The target is Bm8489, from Onchocercidae.

Target sequence: MFEEAELSGVLLLTGRKLKEFPAHLAIKYEISDIISADLSDNRFVHLPLCICEMCSMETLRIRNTGLRSIPSAVQLLQSLTYLDLR

Starting minibinder: SPAFGLYSPEVRARMRQLMRDFAPERERVARQGGLAIAEITDADGRLVLRRVAVGPDFDENAPNLVVNRLRVEDEADGVPFTLTLTRYERQ

In silico complex, binder last:
């Protein structure tokens, strides 16, 4: 998934029941150029910090998670035009 | 807005929290001399909440203004709503 995301610019990490973002796997790839991510149908309580560091992100979906608030780190996503929290 | 009062306490609290979550970004834009407008609309397109932060010397006619719009879709208790954040910033 991260290797494919590095090539396509699209990160799909849906339906995995994850409570934590697998940052230890992600660091092996160049993911700073990701423009779209879907983390829906997981158990994240907080927006993963490494997601907030993908500064090229334009579209982010985090539907059906435990997310209660958007942290100030979202300011780093200066290209973001769409965010789905449903 | 009169529309805000029509929602349940749970929905109103979620709408307020979402608006608060974006207050730091509105403040950042204003500190940098820009204008930030956040609006929550319901599924019928009615304006429910609006917050504005503006820099003291903001010039809407500055030639280097760039506009960015962020659309945030959220829901509480089965009730969908949208926050739209519009940011006017100089390059």
């Amino acid at each position: 998934m991260f290797e494919e995301a590095e090539l396509s610019g699209v990160l799909l990490l849906t339906g995995r029941k994850l409570k934590e973002f697998p940052a230890h796997l992600a660091i092996k790839y160049e993911i700073s150029d990701i423009i779209s991510a879907d983390l829906s149908d997981n158990r994240f309580v907080h927006l993963p910090l490494c997601i907030c560091e993908m500064c090229s992100m334009e579209t982010l979906r985090i539907r059906n998670t435990g997310l209660r608030s958007i942290p100030s780190a979202v300011q780093l996503l200066q290209s973001l035009t769409y965010l789905d929290l449903r | 807005s009169p529309a805000f009062g029509l929602y349940s306490p749970e929905v109103r609290a979620r709408m307020r929290q979402l608006m608060r979550d974006f207050a730091p970004e509105r403040e950042r834009v204003a500190r940098q001399g820009g204008l930030a407008i956040a609006e929550i609309t319901d599924a019928d397109g009615r304006l429910v909440l609006r917050r504005v932060a503006v820099g003291p010397d903001f010039d809407e006619n500055a030639p280097n203004l760039v506009v960015n719009r962020l659309r945030v879709e959220d829901e509480a208790d089965g009730v969908p709503f949208t926050l739209t954040l519009t940011r006017y910033e100089r390059q």

Nothing here is measured in a lab: all structures and outcomes are computed predictions.

## Design 1: Q17E/E73F

Gln17, in the binder's second helix, grazes target Arg68 and Ser69. Glu73, in its third strand, rests against target Tyr82 and Arg86 and forms backbone hydrogen bonds with Leu83 and Leu85.

Q17E/E73F is predicted to weaken binding greatly. Glu17 makes no lasting contact, while Phe73 keeps the strand pairing and also reaches target Asp84. Losing a negative charge beside Arg86 may be the cost, though the changes aren't tested separately. The starting design stays as the parent sequence, the best so far.

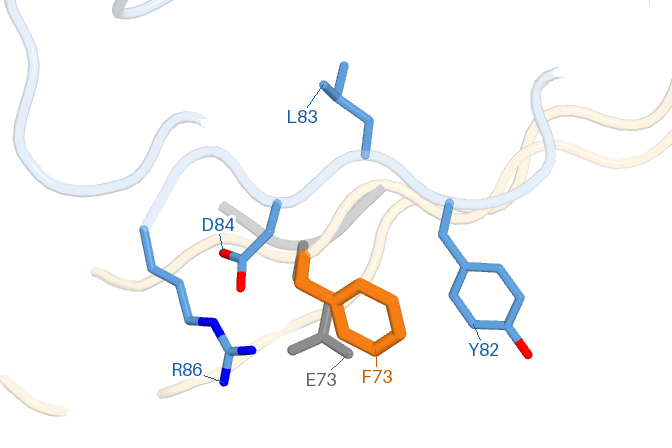
E73F near target Tyr82, Asp84 and Arg86, with the old side chain gray, the new one orange and target residues blue. Only one of the repeated predictions is pictured each time, with dashes for its possible hydrogen bonds; the text follows the consensus of the predictions, so the two can differ.

## Design 2: L70H/E89Q

The binder's Leu70, also in the third strand, sits against target Leu80, Thr81 and Tyr82. Glu89, in the fourth strand, only brushes target Gln78.

When L70H/E89Q is modeled, the complex is strongly destabilized, and the binder cannot be placed reliably. A polar histidine probably suits the greasy surface of Leu80 and Tyr82 poorly.

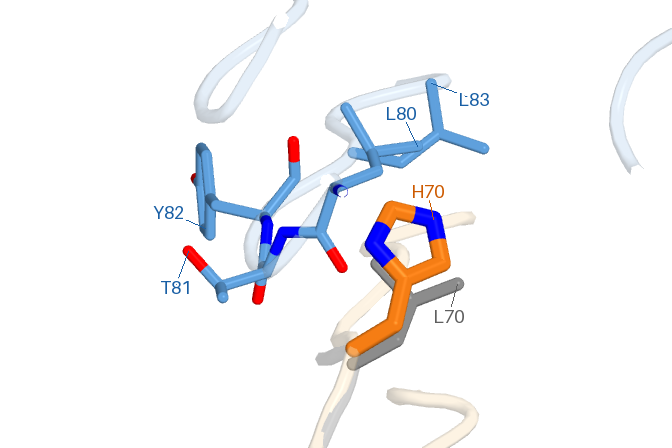
L70H laid onto the earlier design's pose, beside target Leu80, Thr81 and Tyr82.

## Design 3: F22Y/E25D

Both positions are in the binder's second helix, where Phe22 contacts target Ile70 and Glu25 leans on target Gln75.

In predicted binding, F22Y/E25D is a big step backward from the parent sequence. Tyr22 touches more of the target, adding Val74 and Leu83, but the shorter Asp25 loses its hold. A hydroxyl among hydrophobic side chains could be costly, as could the lost reach.

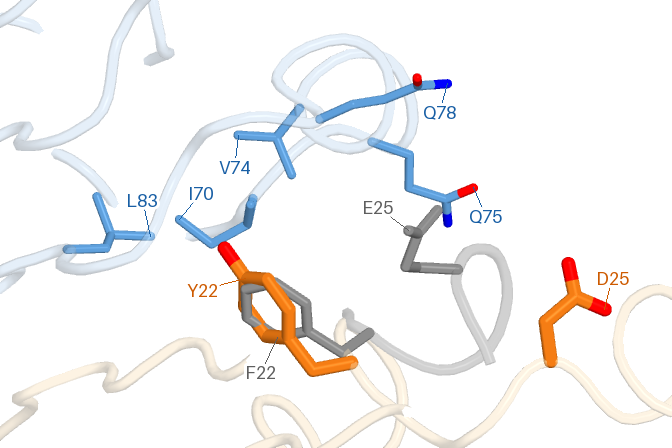
F22Y and E25D with target Ile70, Val74, Gln75 and Leu83.

## Design 4: N68F/E89R

Asn68, in the binder's third strand, lightly touches target Gln78, Leu80 and Thr81, and Glu89 skims Gln78.

The N68F/E89R variant is predicted to bind less strongly. Phe68 only grazes target Val74, Leu77, Gln78 and Leu80, Arg89 has no stable partner, and binder Glu25 comes off Gln75. The new ring seems to find no pocket that would repay exposing it.

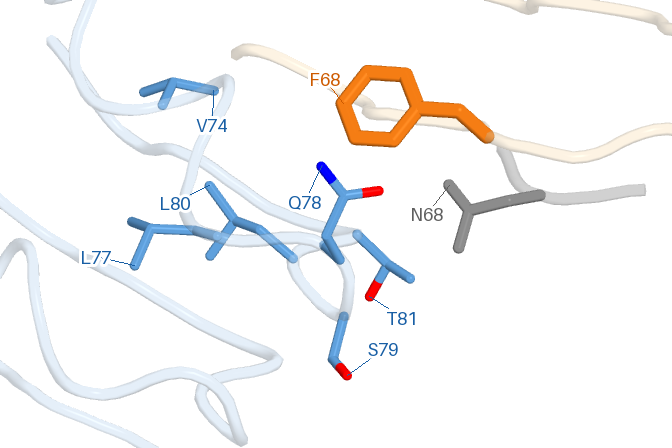
N68F near target Val74, Leu77, Gln78 and Leu80.

## Design 5: L70Q/E73I

These changes replace the binder's leucine against target Leu80, Thr81 and Tyr82, and its glutamate beside Tyr82 and Arg86.

As for L70Q/E73I, the binder is expected to end up binding far worse, and no dependable pose emerges. A polar group now faces a hydrophobic patch, and a hydrophobic one faces an arginine. Either mismatch could be responsible.

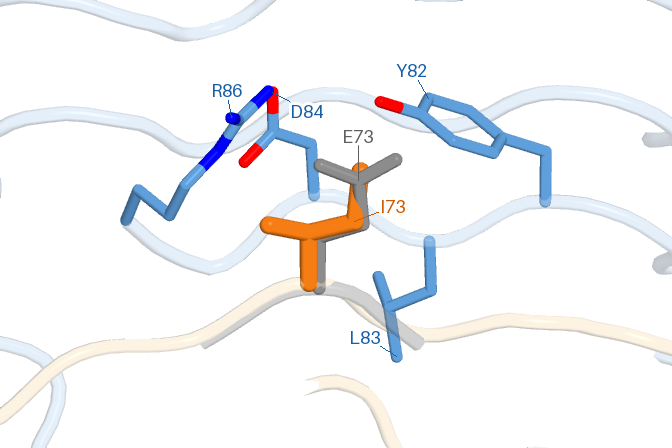
E73I laid onto the earlier design's pose, near target Tyr82, Asp84 and Arg86.

## Design 6: D21N/E73V

Asp21, in the binder's second helix, lies against target Ser69 and Ile70 and hydrogen bonds to the Ile70 backbone. Glu73 lies along target Tyr82 and Arg86.

Following D21N/E73V, the binder is predicted to bind much more weakly. Asn21 still touches Ile70 but loses Ser69 and the hydrogen bond, plausibly because a neutral amide is a poorer acceptor than a carboxylate. Val73 preserves the strand pairing, without a charge to offer Arg86.

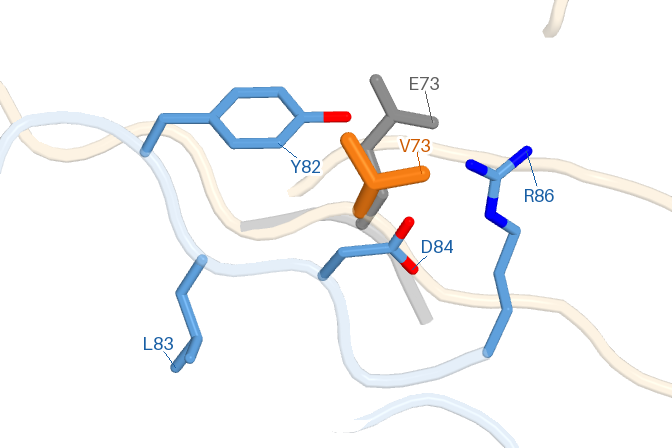
E73V with target Tyr82, Asp84 and Arg86.

## Design 7: E73V/D74S

This time the change at Glu73, beside target Tyr82 and Arg86, comes with one at binder Asp74, which contacts target Leu85.

E73V/D74S is predicted to weaken binding. Val73 keeps the glutamate's contacts, while Ser74 only skims Leu85 and Arg86. Removing neighboring acids near that arginine probably hurts. The drop is smaller than in design 6, which hints that D21N does damage of its own.

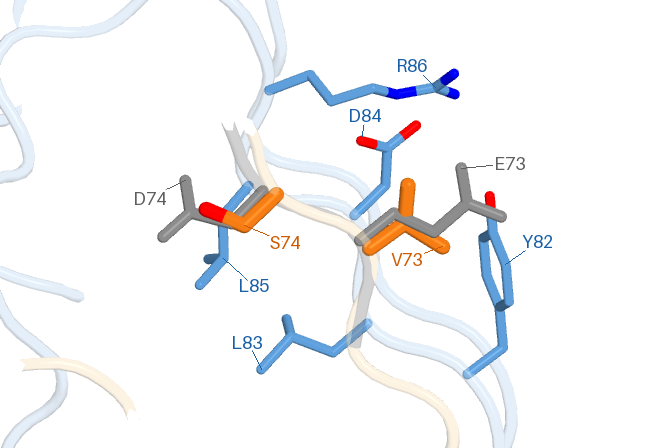
E73V and D74S with target Tyr82, Leu85 and Arg86.

## Design 8: P24N/E73M

Pro24, in the binder's second helix, makes glancing contact with target Gln75, while Glu73 meets Tyr82 and Arg86 on the target's strand.

When P24N/E73M is modeled, the complex is greatly destabilized. Asn24 remains marginal and Met73 keeps the backbone bonds, but binder Glu25, Arg71 and Asp74 slip off target Gln75, Tyr82 and Leu85, respectively. Methionine is long and flexible like glutamate, so reach alone seems insufficient here.

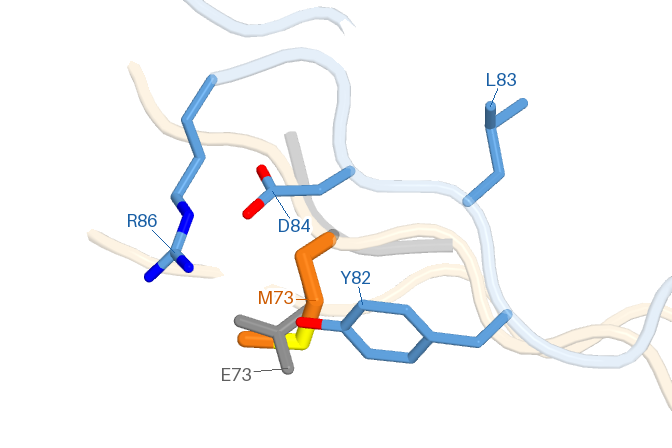
E73M with target Tyr82, Asp84 and Arg86.

## Design 9: A3L/R26Q

Neither Ala3, in the binder's first helix, nor Arg26, in its second, has a consistent contact with the target.

In predicted binding, A3L/R26Q is an improvement over the parent sequence. Leu3 and Gln26 don't engage the target either, so contacts don't explain the gain; an effect on the binder's own fold or charge is possible. Both changes are carried forward as the new parent sequence.

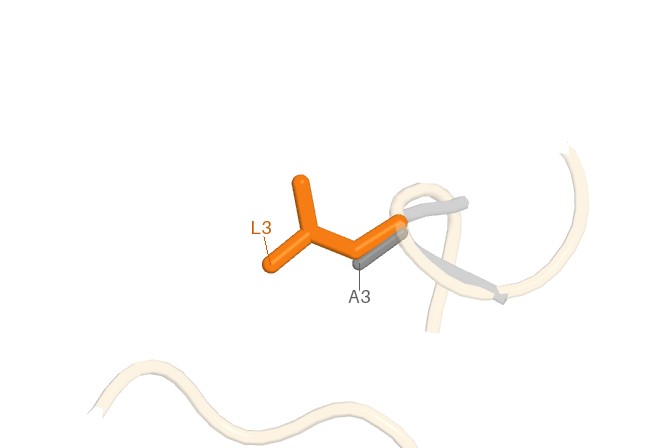
A3L, with no target residue close enough to be drawn.

## Design 10: Q17F/E73P

Binder Gln17 brushes target Arg68 and Ser69. In the current parent, Glu73 touches target Tyr82, Asp84 and Arg86 and pairs through its backbone with Leu83 and Leu85.

The Q17F/E73P variant is expected to bind far less strongly. Phe17 finds no partner. Pro73 stays against the same side chains, but its backbone bonds vanish, and binder Val72 and Asp74 let go of Leu85. Proline has no amide hydrogen to donate, so it likely frays the pairing.

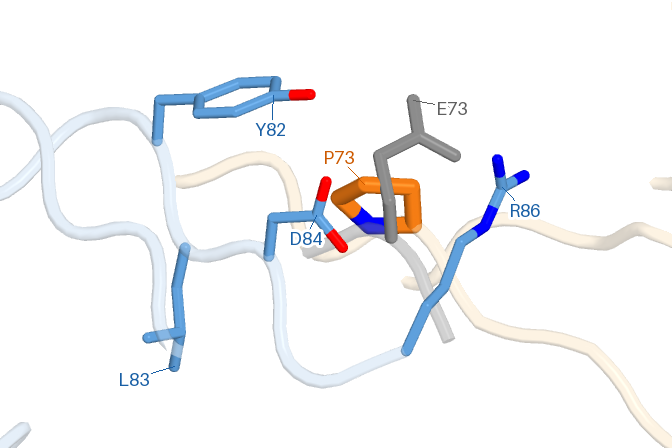
E73P with target Tyr82, Leu83, Asp84 and Arg86.

## Design 11: E25M/V48I

Binder Glu25 rests on target Gln75 and, in this parent, hydrogen bonds to Gln78. Val48, in the binder's second strand, makes no regular target contact.

As for E25M/V48I, the binder is expected to end up binding better. Met25 gives up the hydrogen bond but covers Val74 as well as Gln75, and binder Arg28 shifts its own bond from Gln78 to Gln75. A long nonpolar chain plausibly suits Val74, whereas the short, charged Asp25 of design 3 held nothing. Ile48 stays off the target but could help internally. Both changes join the parent sequence.

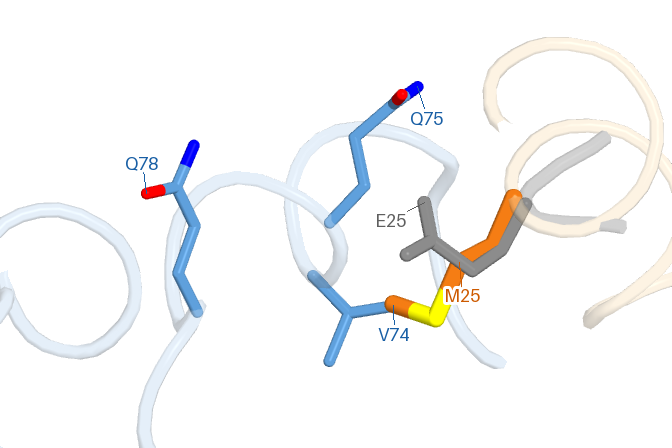
E25M with target Val74, Gln75 and Gln78.

## Design 12: D74Y/R87D

Binder Asp74 contacts target Leu85, and Arg87, in the binder's fourth strand, just reaches target Leu80.

Following D74Y/R87D, the binder is predicted to bind much more weakly. Tyr74 still meets Leu85, and Asp87 has no steady partner. Elsewhere, binder Asp21 loses target Ser69 and Ile70 entirely, and binder Arg14 crowds the like-charged target Arg68. The bulky ring may be nudging the second helix out of place.

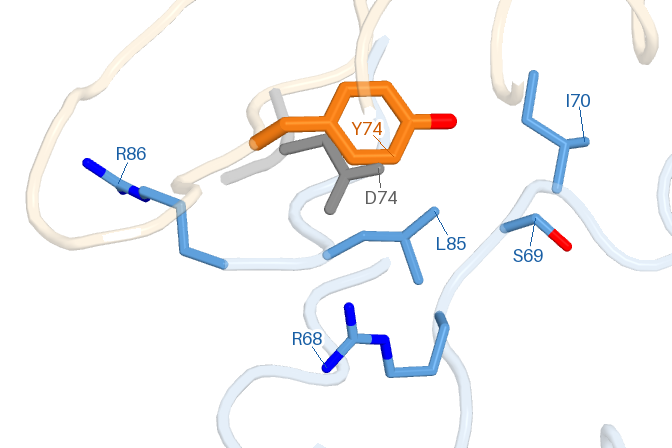
D74Y with target Arg68, Ser69, Ile70 and Leu85.

## Design 13: D21E/R69T

Binder Asp21 holds target Ser69 and Ile70, including the Ile70 backbone. Arg69, in the binder's third strand, is in light contact with target Leu80 and Thr81.

D21E/R69T is predicted to weaken binding. Glu21 and Thr69 reproduce the old contacts, and binder Gln17 even gains a hydrogen bond to the target's Arg68 backbone, so the contacts don't account for the drop. The longer glutamate may be harder to hold in position.

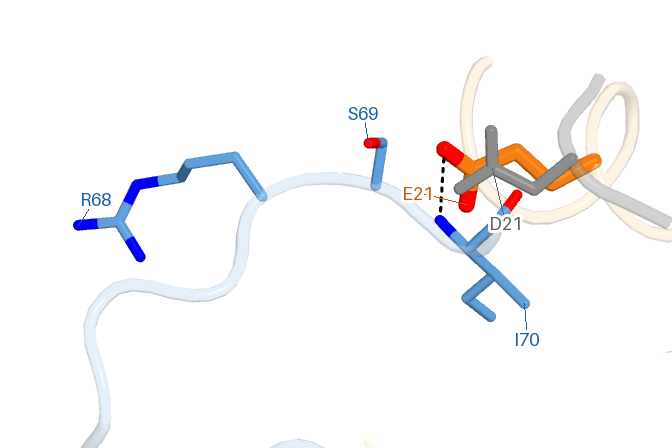
D21E with target Arg68, Ser69 and Ile70.

## Design 14: L70I/R71L

Binder Leu70 covers target Leu80, Thr81 and Tyr82. Its neighbor Arg71 lies against Tyr82 and forms backbone hydrogen bonds with Thr81 and Leu83.

When L70I/R71L is modeled, the complex is about as stable as before. Ile70 retains only Leu80, while Leu71 keeps all of the arginine's contacts, suggesting that its charge is dispensable. Binder Glu73 gains a salt bridge with target Arg86 and a hydrogen bond to Tyr82, but binder Arg14 and Phe22 lose target Arg68 and Ile70, respectively. These shifts may cancel out. The parent sequence is unchanged.

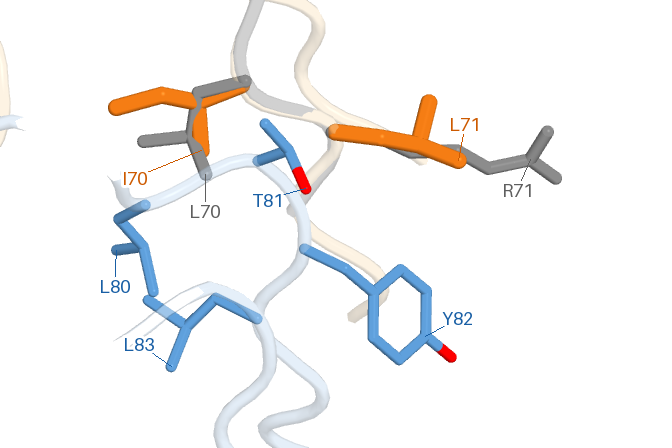
L70I and R71L with target Leu80, Thr81, Tyr82 and Leu83.

## Design 15: D21N/R87I

Binder Asp21 touches target Ser69 and bonds to the Ile70 backbone, whereas Arg87 hardly reaches target Leu80.

In predicted binding, D21N/R87I falls far behind the parent sequence. Ile87 has no lasting contact, and Asn21 again keeps only its packing against Ile70. Binder Arg14 also loses its bond to the target's Arg68 backbone. This echo of design 6 suggests that the loop needs a carboxylate opposite it.

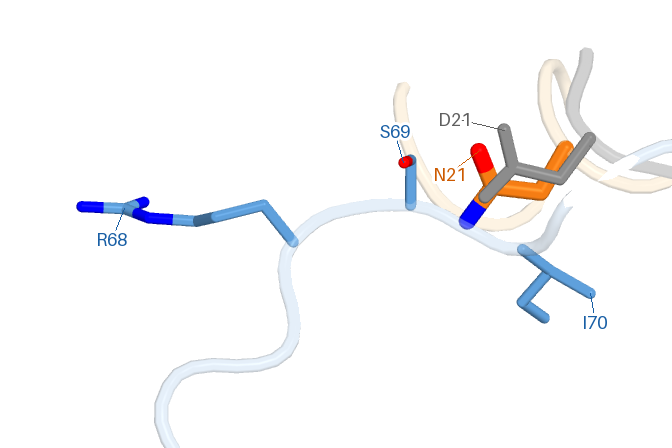
D21N with target Arg68, Ser69 and Ile70.

## Design 16: L18M/D21P

Leu18, in the binder's second helix, grazes target Leu85. Asp21, a turn further along, contacts target Ser69 and Ile70.

The L18M/D21P variant is predicted to bind far less strongly, and its position on the target is uncertain. Proline cannot replace the side-chain hydrogen bond and tends to distort helices, making it the likelier cause.

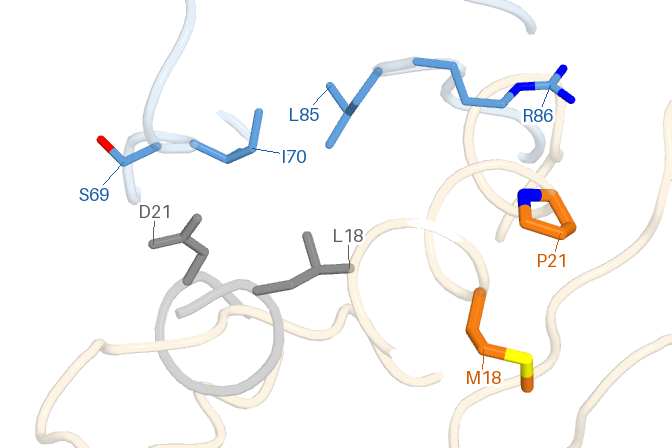
D21P and L18M laid onto the earlier design's pose, near target Ser69, Ile70 and Leu85.

## Design 17: L70G/R87Y

Binder Leu70 lies across target Leu80, Thr81 and Tyr82, and Arg87 sits at the fringe of Leu80.

As for L70G/R87Y, the binder is expected to end up binding much worse, with no trustworthy pose. Glycine removes the hydrophobic side chain and makes the strand more flexible, and Tyr87 apparently cannot compensate.

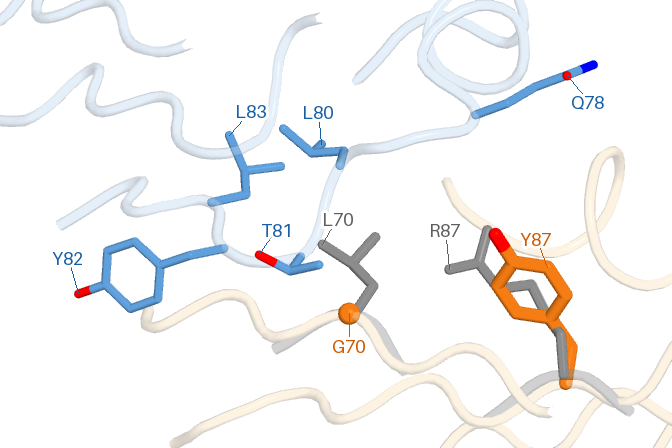
L70G and R87Y laid onto the earlier design's pose, near target Leu80, Thr81 and Tyr82.

## Design 18: L70F/E73D

Both changes are on the binder's pairing strand, where Leu70 meets target Leu80, Thr81 and Tyr82, and Glu73 meets Tyr82, Asp84 and Arg86.

Following L70F/E73D, the binder is predicted to bind more weakly. Phe70 adds target Leu83, and Asp73 keeps the backbone bonds and hydrogen bonds to Tyr82, though it leaves Asp84. Binder Arg14 loses target Arg68. With hydrophobicity and charge preserved, the likely problem is size, in either the larger ring or the shorter acid.

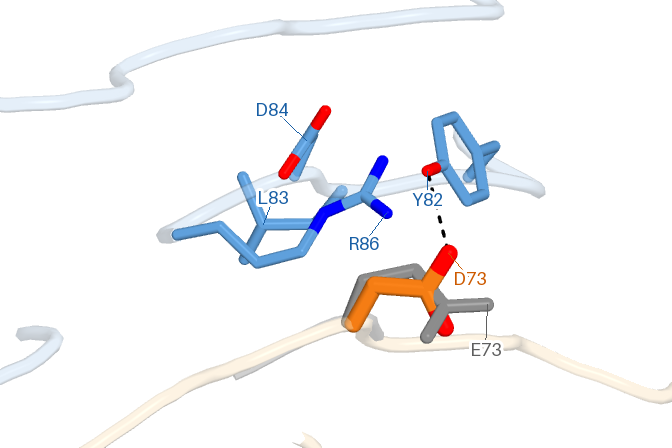
E73D with target Tyr82, Asp84 and Arg86.

## Design 19: L70V/V72M

Binder Leu70 spans target Leu80, Thr81 and Tyr82, and Val72, on the same face of the strand, nestles against target Leu83 and Leu85.

L70V/V72M is predicted to weaken binding greatly. Val70 no longer reaches Tyr82, and Met72 loses Leu85. Binder Glu73 gains a salt bridge with target Arg86, but that apparently cannot offset the poorer hydrophobic fit.

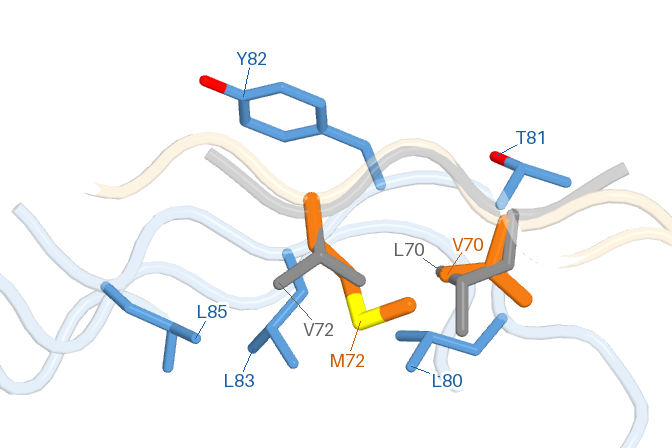
L70V and V72M with target Leu80, Tyr82, Leu83 and Leu85.

## The overall best

Design 11 comes out on top, carrying A3L/E25M/R26Q/V48I. It has a confidently modeled interface and is predicted to bind far better than the starting design.

Final sequence: SPLFGLYSPEVRARMRQLMRDFAPMQERVARQGGLAIAEITDADGRLILRRVAVGPDFDENAPNLVVNRLRVEDEADGVPFTLTLTRYERQ

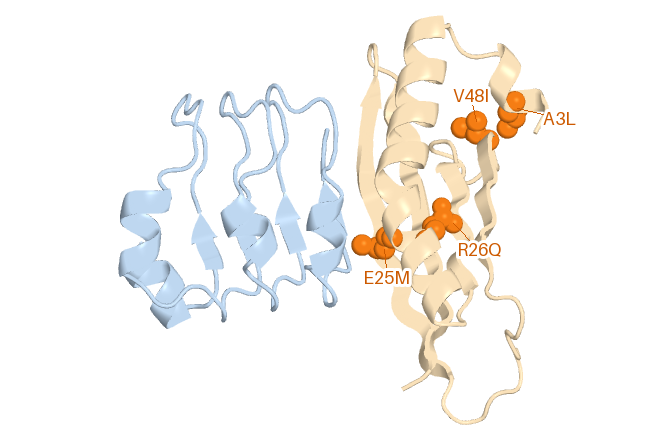
The final complex, with the target pale blue, the binder pale orange and the side chains that differ from the start as orange spheres.

Since every design combines changes, preferences at single positions are inferences. The predictions favor a binder strand that pairs with the target's Thr81 to Leu85 stretch through the backbones of positions 71 and 73. On that strand, position 70 wants a mid-sized aliphatic side chain against target Leu80 and Tyr82: leucine, or isoleucine when accompanied by Leu71. Compact Val72 suits target Leu83 and Leu85. Glu73, beside target Arg86, is worth keeping, as every design replacing it is predicted to fare worse, and the same holds for Asp74.

On the binder's second helix, the predictions favor Asp21 at the target's Ile70 backbone, Phe22 against that residue's side chain, and a long nonpolar residue such as Met25 over target Val74 and Gln75. Binder Arg14 and Arg28 add hydrogen bonds to the target's Arg68 backbone and Gln75, respectively.

The predictions disfavor polar or small residues at binder position 70, loss of the acids at 21, 73 and 74, proline in the contacting helix or strand, and extra bulk added just to touch more of the target.